A tryptophan on a loop marks this site on the arylamine N-acetyltransferase of Chryseobacterium, the target of an 80-residue minibinder. All structures and effects described here are computed, not measured.

Target sequence: MNASDLEKYLERIHFSGIPEMNMETLKKIHQLHPKHIPFENIDPYTEKVPSLNADDVFKKLVVESRGGYCYEQNLLLSEVLKYLGFNVKLQLGRVVWGRQEDSVAAQTHLLLIVDFEDKKYVVDCGFGTATLTSPILLNEEDQQQTPNGIFKVSHRENTYILWMWKEQWLPVYRFIPEHVELIDLEISNWYLSTHPDSHFKNKLILSKVDENARYTYTDHILNIRSDDGAKESVTIENDIQLYEILFNTFGLKENAIEALKSKVRIW

Starting binder: MPDVTAEALAEVFKRENGKPDLSLETARERLIEVLRETGRGEELAKLSEEEIDQAARYAIALSDFDGVELIFDADAAGAR

This is the structural model for those sequences.
């Protein structure tokens, strides 16, 4: 990544001002990224293994105005933060969302650990609807307020668990801090994008999170969940309506629509 | 919660997507209905009333979120 690449990324996420290696910049990027670069699984849904090459990820998510799923999102964010001088470590986690915190799960989610001023932060713009929109302290077990919800990180032996508050504590993912190599990501990416039972192959999923609401498309429904508790759902009945929300809600362009045409949907 | 309950929660969630908020009573009924319709009546019979109520409350909490990596991912279904 060079200075021109950083400038294009900052424009992509509507970042104003001069980025510096400080908490203000980290928080601002973490909030703007999932607002402007949506979660989307179009490539695996259309029988394509997403590239994890840094230049390919940058081209797709920044130059071509596509989104991606957790690997692409957090690899891009990691490259940006490293270029700004942050100390960033890749971490794989076991997804337990909708299950028990100790359920059997593979290490299929990529998140980041950022060291800053002798503290460690969980950074993650790639979990989709339930993604963080702010760094949170790794070693603080009290609840932590973020722009898009209340989270906490518990520590049991060597295991860390991310929790989200929604009327009760919901487990999101767990991990044991360990060095991650790119080949570990390639294996997990190949597994999630090619396995016949992967929901990323079998369902079209789009989401974004901004300062007002969470937006999620799955199973022919666009759900809008405002932070003040308001709920709205829109049934999508045909490809034309789907393409309209790709443009209007998720900010995707004609190239995303063209990618989707390779797969026939039943309405 | 048992893994079979998690699968039923995802089906309840799918069926209730786009509908008004679930009451605890309705979520409980939907969970039982899904377990019977999908041939998991024996698994249903093993659940206590408290386990069913806990699963229903969990379904209500999840109904606001369509998470990326739901429990029916291949890695959650016993690594097949």

At the outset, Leu62 and Phe65 of the binder's fourth helix rest against that tryptophan, Trp97. Each mutant is compared with the parent sequence, the best design up to that point.

Here aspartate in place of Asn17, in a binder loop, is examined. Predicted binding is diminished. The asparagine touches target Ile221 and hydrogen-bonds to Asn223, whereas the mutant cannot be placed reliably. A carboxylate may be unwelcome near target Asp219.

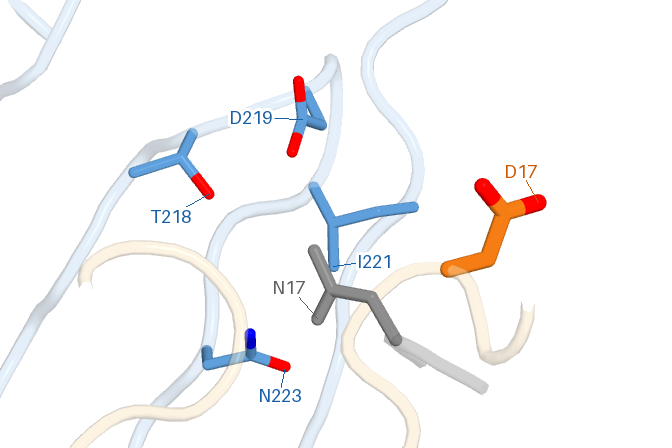
Aspartate (orange) in place of Asn17 (gray), overlaid on the parent pose, with target Thr218, Asp219, Ile221 and Asn223 (blue). In every panel, a dashed line is a polar contact in that particular model; some don't hold up in repeat predictions, and the text doesn't count them.

In predicted binding, the mutant with arginine in place of Asn17, leucine in place of Ile71 and alanine in place of Asp73 is improved. Arg17 hydrogen-bonds to target Thr216 and the backbone of Thr218 and Ile221. In the fifth helix, position 71 goes from grazing target Trp97 to lying against His199 and Ile205, while position 73 trades a hydrogen bond to His199 for contact with Arg99. The binder also shifts, and no single change can be credited. All three enter the parent sequence.

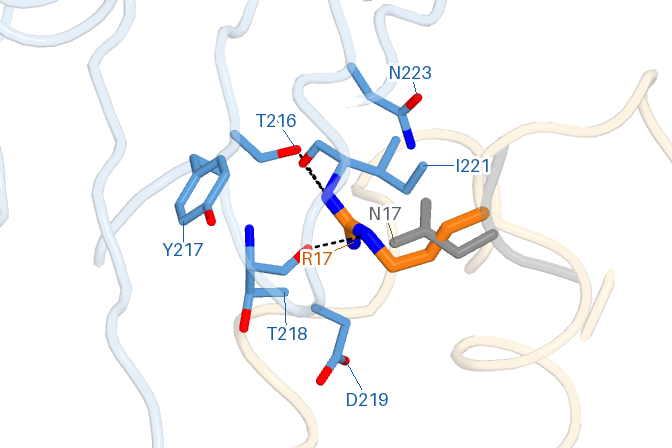
Arginine in place of Asn17, with target Thr216, Thr218, Asp219, Ile221 and Asn223.

Phenylalanine in place of Tyr58, glutamate in place of Ala61 and phenylalanine in place of Leu70 have a strongly unfavorable effect on modelled binding. No dependable pose emerges. Phenylalanine lacks the hydroxyl that probably links Tyr58 to the backbone of target Gly98 and Arg99, but added bulk at the other positions could equally be responsible.

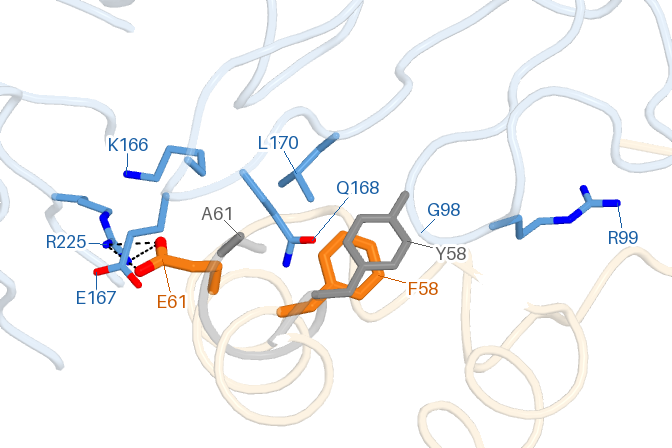
Phenylalanine in place of Tyr58 and glutamate in place of Ala61, with target Gly98, Arg99, Lys166 and Leu170.

With arginine in place of Leu70, the binder is predicted to underperform the parent sequence by far. This fifth-helix leucine covers target Trp97 and Gly98, a patch that seems ill suited to a long, charged side chain. The mutant's own placement is uncertain.

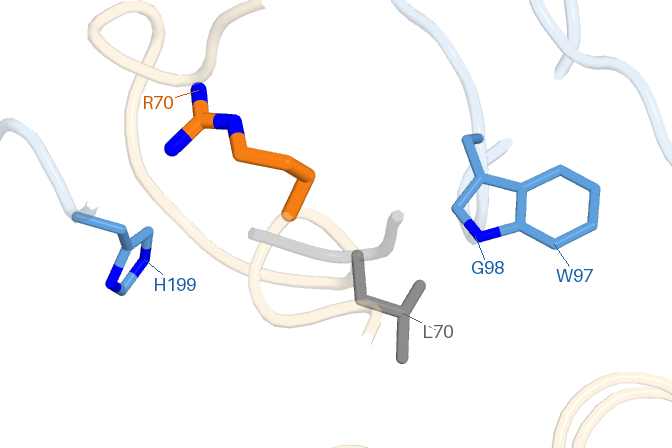
Arginine in place of Leu70, with target Trp97, Gly98 and His199.

The mutant with isoleucine in place of Ala76 is a better predicted binder than the parent sequence. Alanine, late in the fifth helix, only brushes target Ala105 and Ala106, while isoleucine meets His195 and Ser198. The larger side chain plausibly buries more surface, and it is kept.

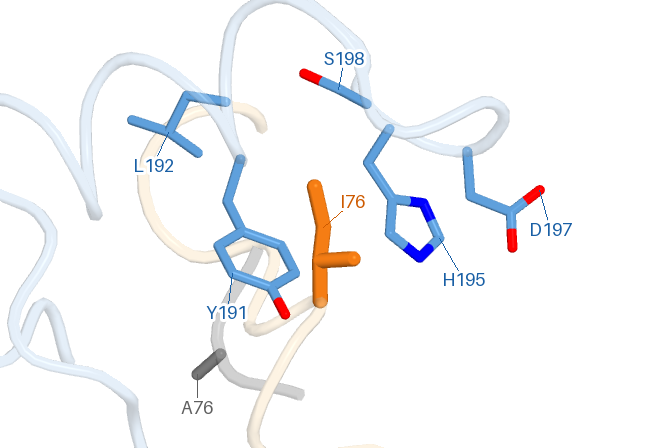
Isoleucine in place of Ala76, the parent overlaid on the new pose, with target Tyr191, His195 and Ser198.

Taken on its own, tyrosine in place of Ala61 appears to disfavor computed binding strongly. The fourth-helix alanine sits against target Lys166 and Leu170, and tyrosine reaches Glu167 and Gln168 as well. Elsewhere, however, binder Asp66 loses its salt bridge to target Arg225, and binder Leu71 and Phe72 part from target Ile205 and Phe39. The ring may wedge the surfaces apart.

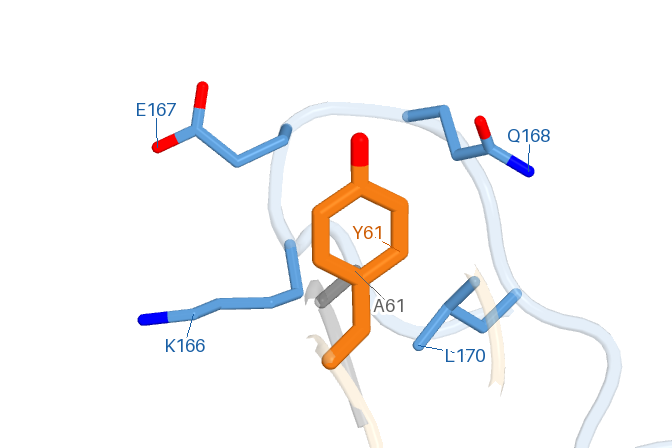
Tyrosine in place of Ala61, with target Lys166, Glu167, Gln168 and Leu170.

Here phenylalanine in place of Ala61 is examined. Predicted binding is greatly diminished, and no trustworthy pose remains. Since the ring fares poorly with or without a hydroxyl, size is the likely difficulty beside target Lys166 and Leu170.

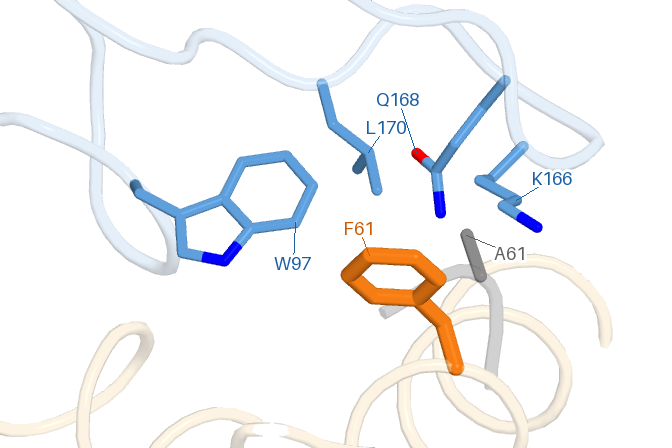
Phenylalanine in place of Ala61, with target Trp97, Lys166, Gln168 and Leu170.

In predicted binding, the mutant with tyrosine in place of Leu71 is improved. Tyrosine preserves the leucine's contacts with target His199, Lys203 and Ile205 and adds a hydrogen bond to Asp219. A ring with a polar tip seems to suit this partly polar surface, and it joins the parent sequence.

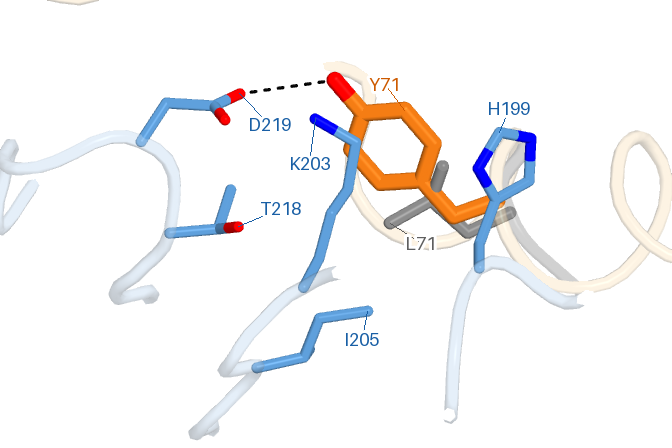
Tyrosine in place of Leu71, with target His199, Lys203, Ile205 and Asp219.

Alanine in place of Val68 has a strongly unfavorable effect on modelled binding. The fifth-helix valine leans on target Thr216, but alanine finds no lasting partner, and binder Leu70 leaves target Trp97. Salt bridges from binder Arg17 to target Asp219 and binder Asp66 to target Arg225 also disappear, suggesting that valine helps seat its neighbors.

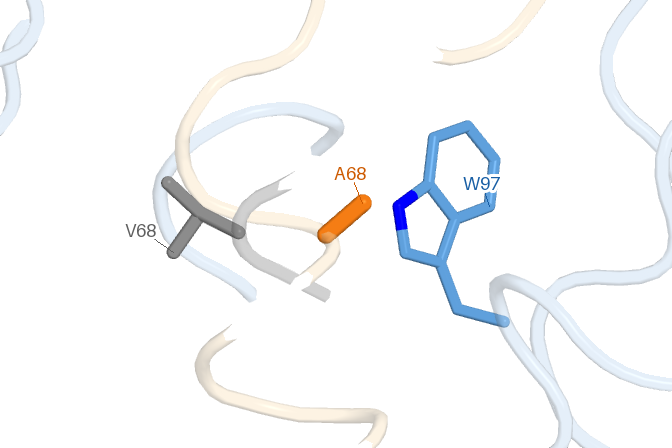
Alanine in place of Val68, the parent overlaid on the new pose, with target Trp97.

With methionine in place of Ala6, tyrosine in place of Arg17 and glycine in place of Asp66, the binder is predicted to fall far below the parent sequence. In a shifted pose, Met6 of the first helix reaches target Arg99 and Gln100. Tyr17 still touches target Thr218 and Ile221, but neither it nor Gly66 can form a salt bridge. Losing the pairings with Asp219 and Arg225 may matter, though the changes are not separated.

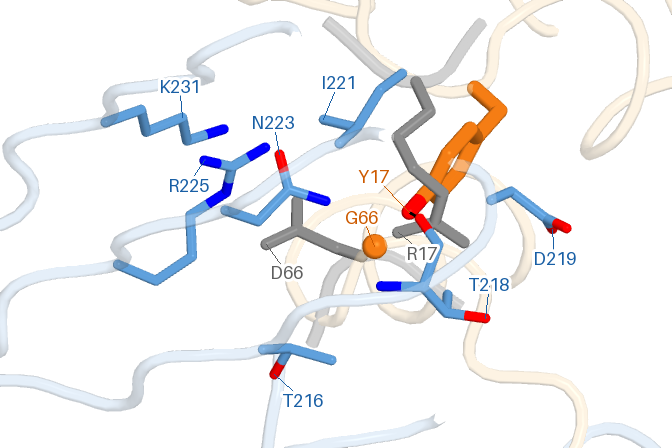
Tyrosine in place of Arg17 and glycine in place of Asp66, with target Asp219, Ile221, Asn223 and Arg225.

The mutant with isoleucine in place of Leu62, histidine in place of Asp66 and glutamine in place of Arg80 is a far worse predicted binder. The pose moves, and position 66 leaves target Asn223 and Arg225 for Trp97 and Thr129. Ile62 retains target Trp97 and adds Gly98, while position 80 has no stable contact before or after. The lost salt bridge is again a possible cause, but an unproven one.

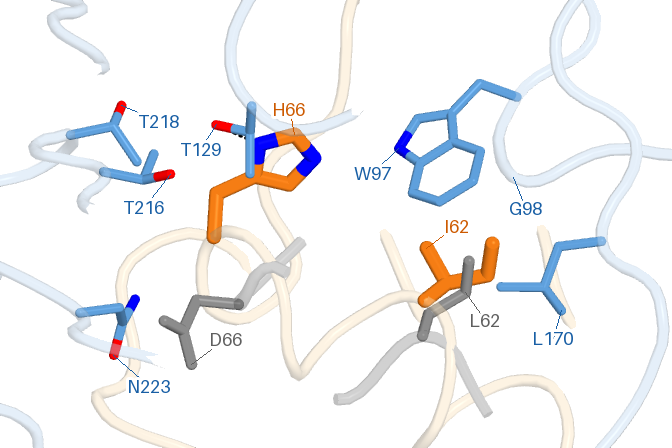
Histidine in place of Asp66 and isoleucine in place of Leu62, with target Trp97, Gly98, Thr129 and Asn223.

Taken on its own, asparagine in place of Tyr58 appears neutral for computed binding. This fourth-helix position gives up hydrogen bonds to the backbone of target Gly98 and Arg99, along with packing against Leu170. Binder Asn58 and Gln54 now hydrogen-bond to target Gln168, which may compensate. The parent sequence keeps tyrosine.

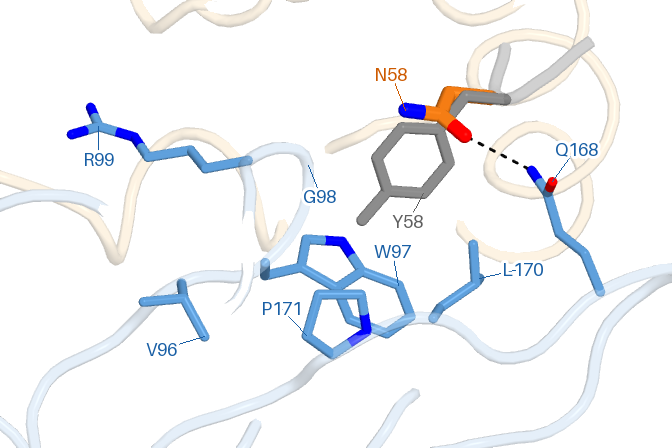
Asparagine in place of Tyr58, with target Gly98, Arg99, Gln168 and Leu170.

Here leucine in place of Phe72, methionine in place of Ala74 and leucine in place of Gly78, all in the fifth helix, are examined. Predicted binding is diminished. Phe72 nestles among target Phe39, Phe127, Gly128 and Phe200, contacts that leucine does not sustain. Met74 only skims target His199, where alanine packs, and Leu78 scarcely reaches target Tyr191. Lost aromatic packing is a plausible cause, though not an isolated one.

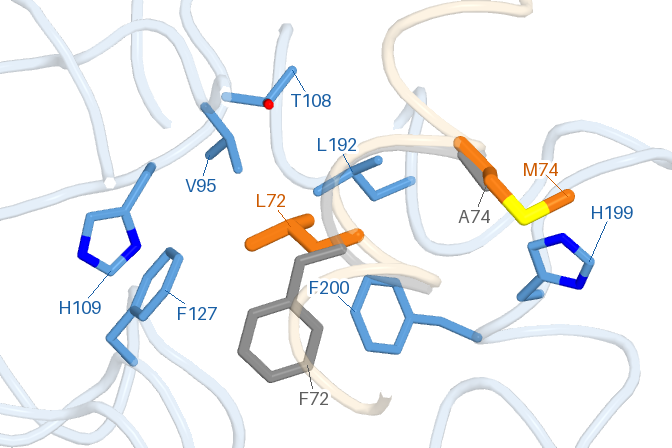
Leucine in place of Phe72 and methionine in place of Ala74, with target Phe127, His199 and Phe200.

In predicted binding, the mutant with isoleucine in place of Arg30 is severely impaired. Neither residue at this second-helix position holds a target contact, so direct contacts do not explain the result. Binder Asp3 and Arg17 lose their links to target Ser103 and Asp219, perhaps through an effect on the binder's fold.

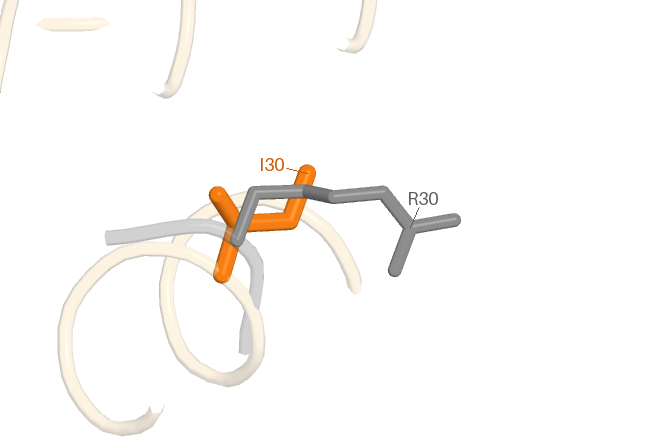
Isoleucine in place of Arg30, with no target residue near enough to draw.

The best design overall is the mutant that introduces Tyr71: MPDVTAEALAEVFKRERGKPDLSLETARERLIEVLRETGRGEELAKLSEEEIDQAARYAIALSDFDGVELYFAADIAGAR

It is predicted to bind far better than the starting binder, and carries arginine in place of Asn17, tyrosine in place of Ile71, alanine in place of Asp73 and isoleucine in place of Ala76.

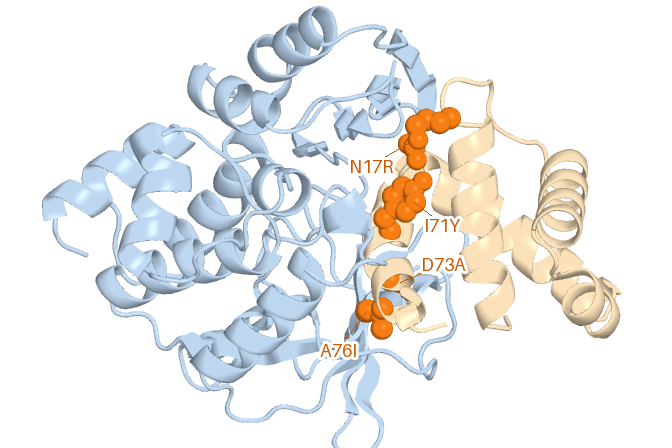
The final complex, with the target pale blue, the binder pale orange and the changed side chains as orange spheres.

The predictions favor an interface carried by the binder's fourth and fifth helices. Nonpolar Leu62, Phe65 and Leu70 gather around target Trp97, Val68 meets target Thr216, and Phe72 sits among the target's phenylalanines. Position 71 does best with tyrosine, which both packs and hydrogen-bonds. Position 76 prefers isoleucine to alanine, although its target partners vary between models and are Ala105, Ala106 and Thr108 in the final one. In the binder's loops, the favored design pairs Arg17 with target Asp219 and Asp66 with target Arg225, with support mainly from combined changes.

Position 58 tolerates either tyrosine or asparagine. The predictions favor keeping position 61 small and Arg30 in place, and avoiding aspartate at 17, aromatic rings at 61, alanine at 68 and arginine at 70.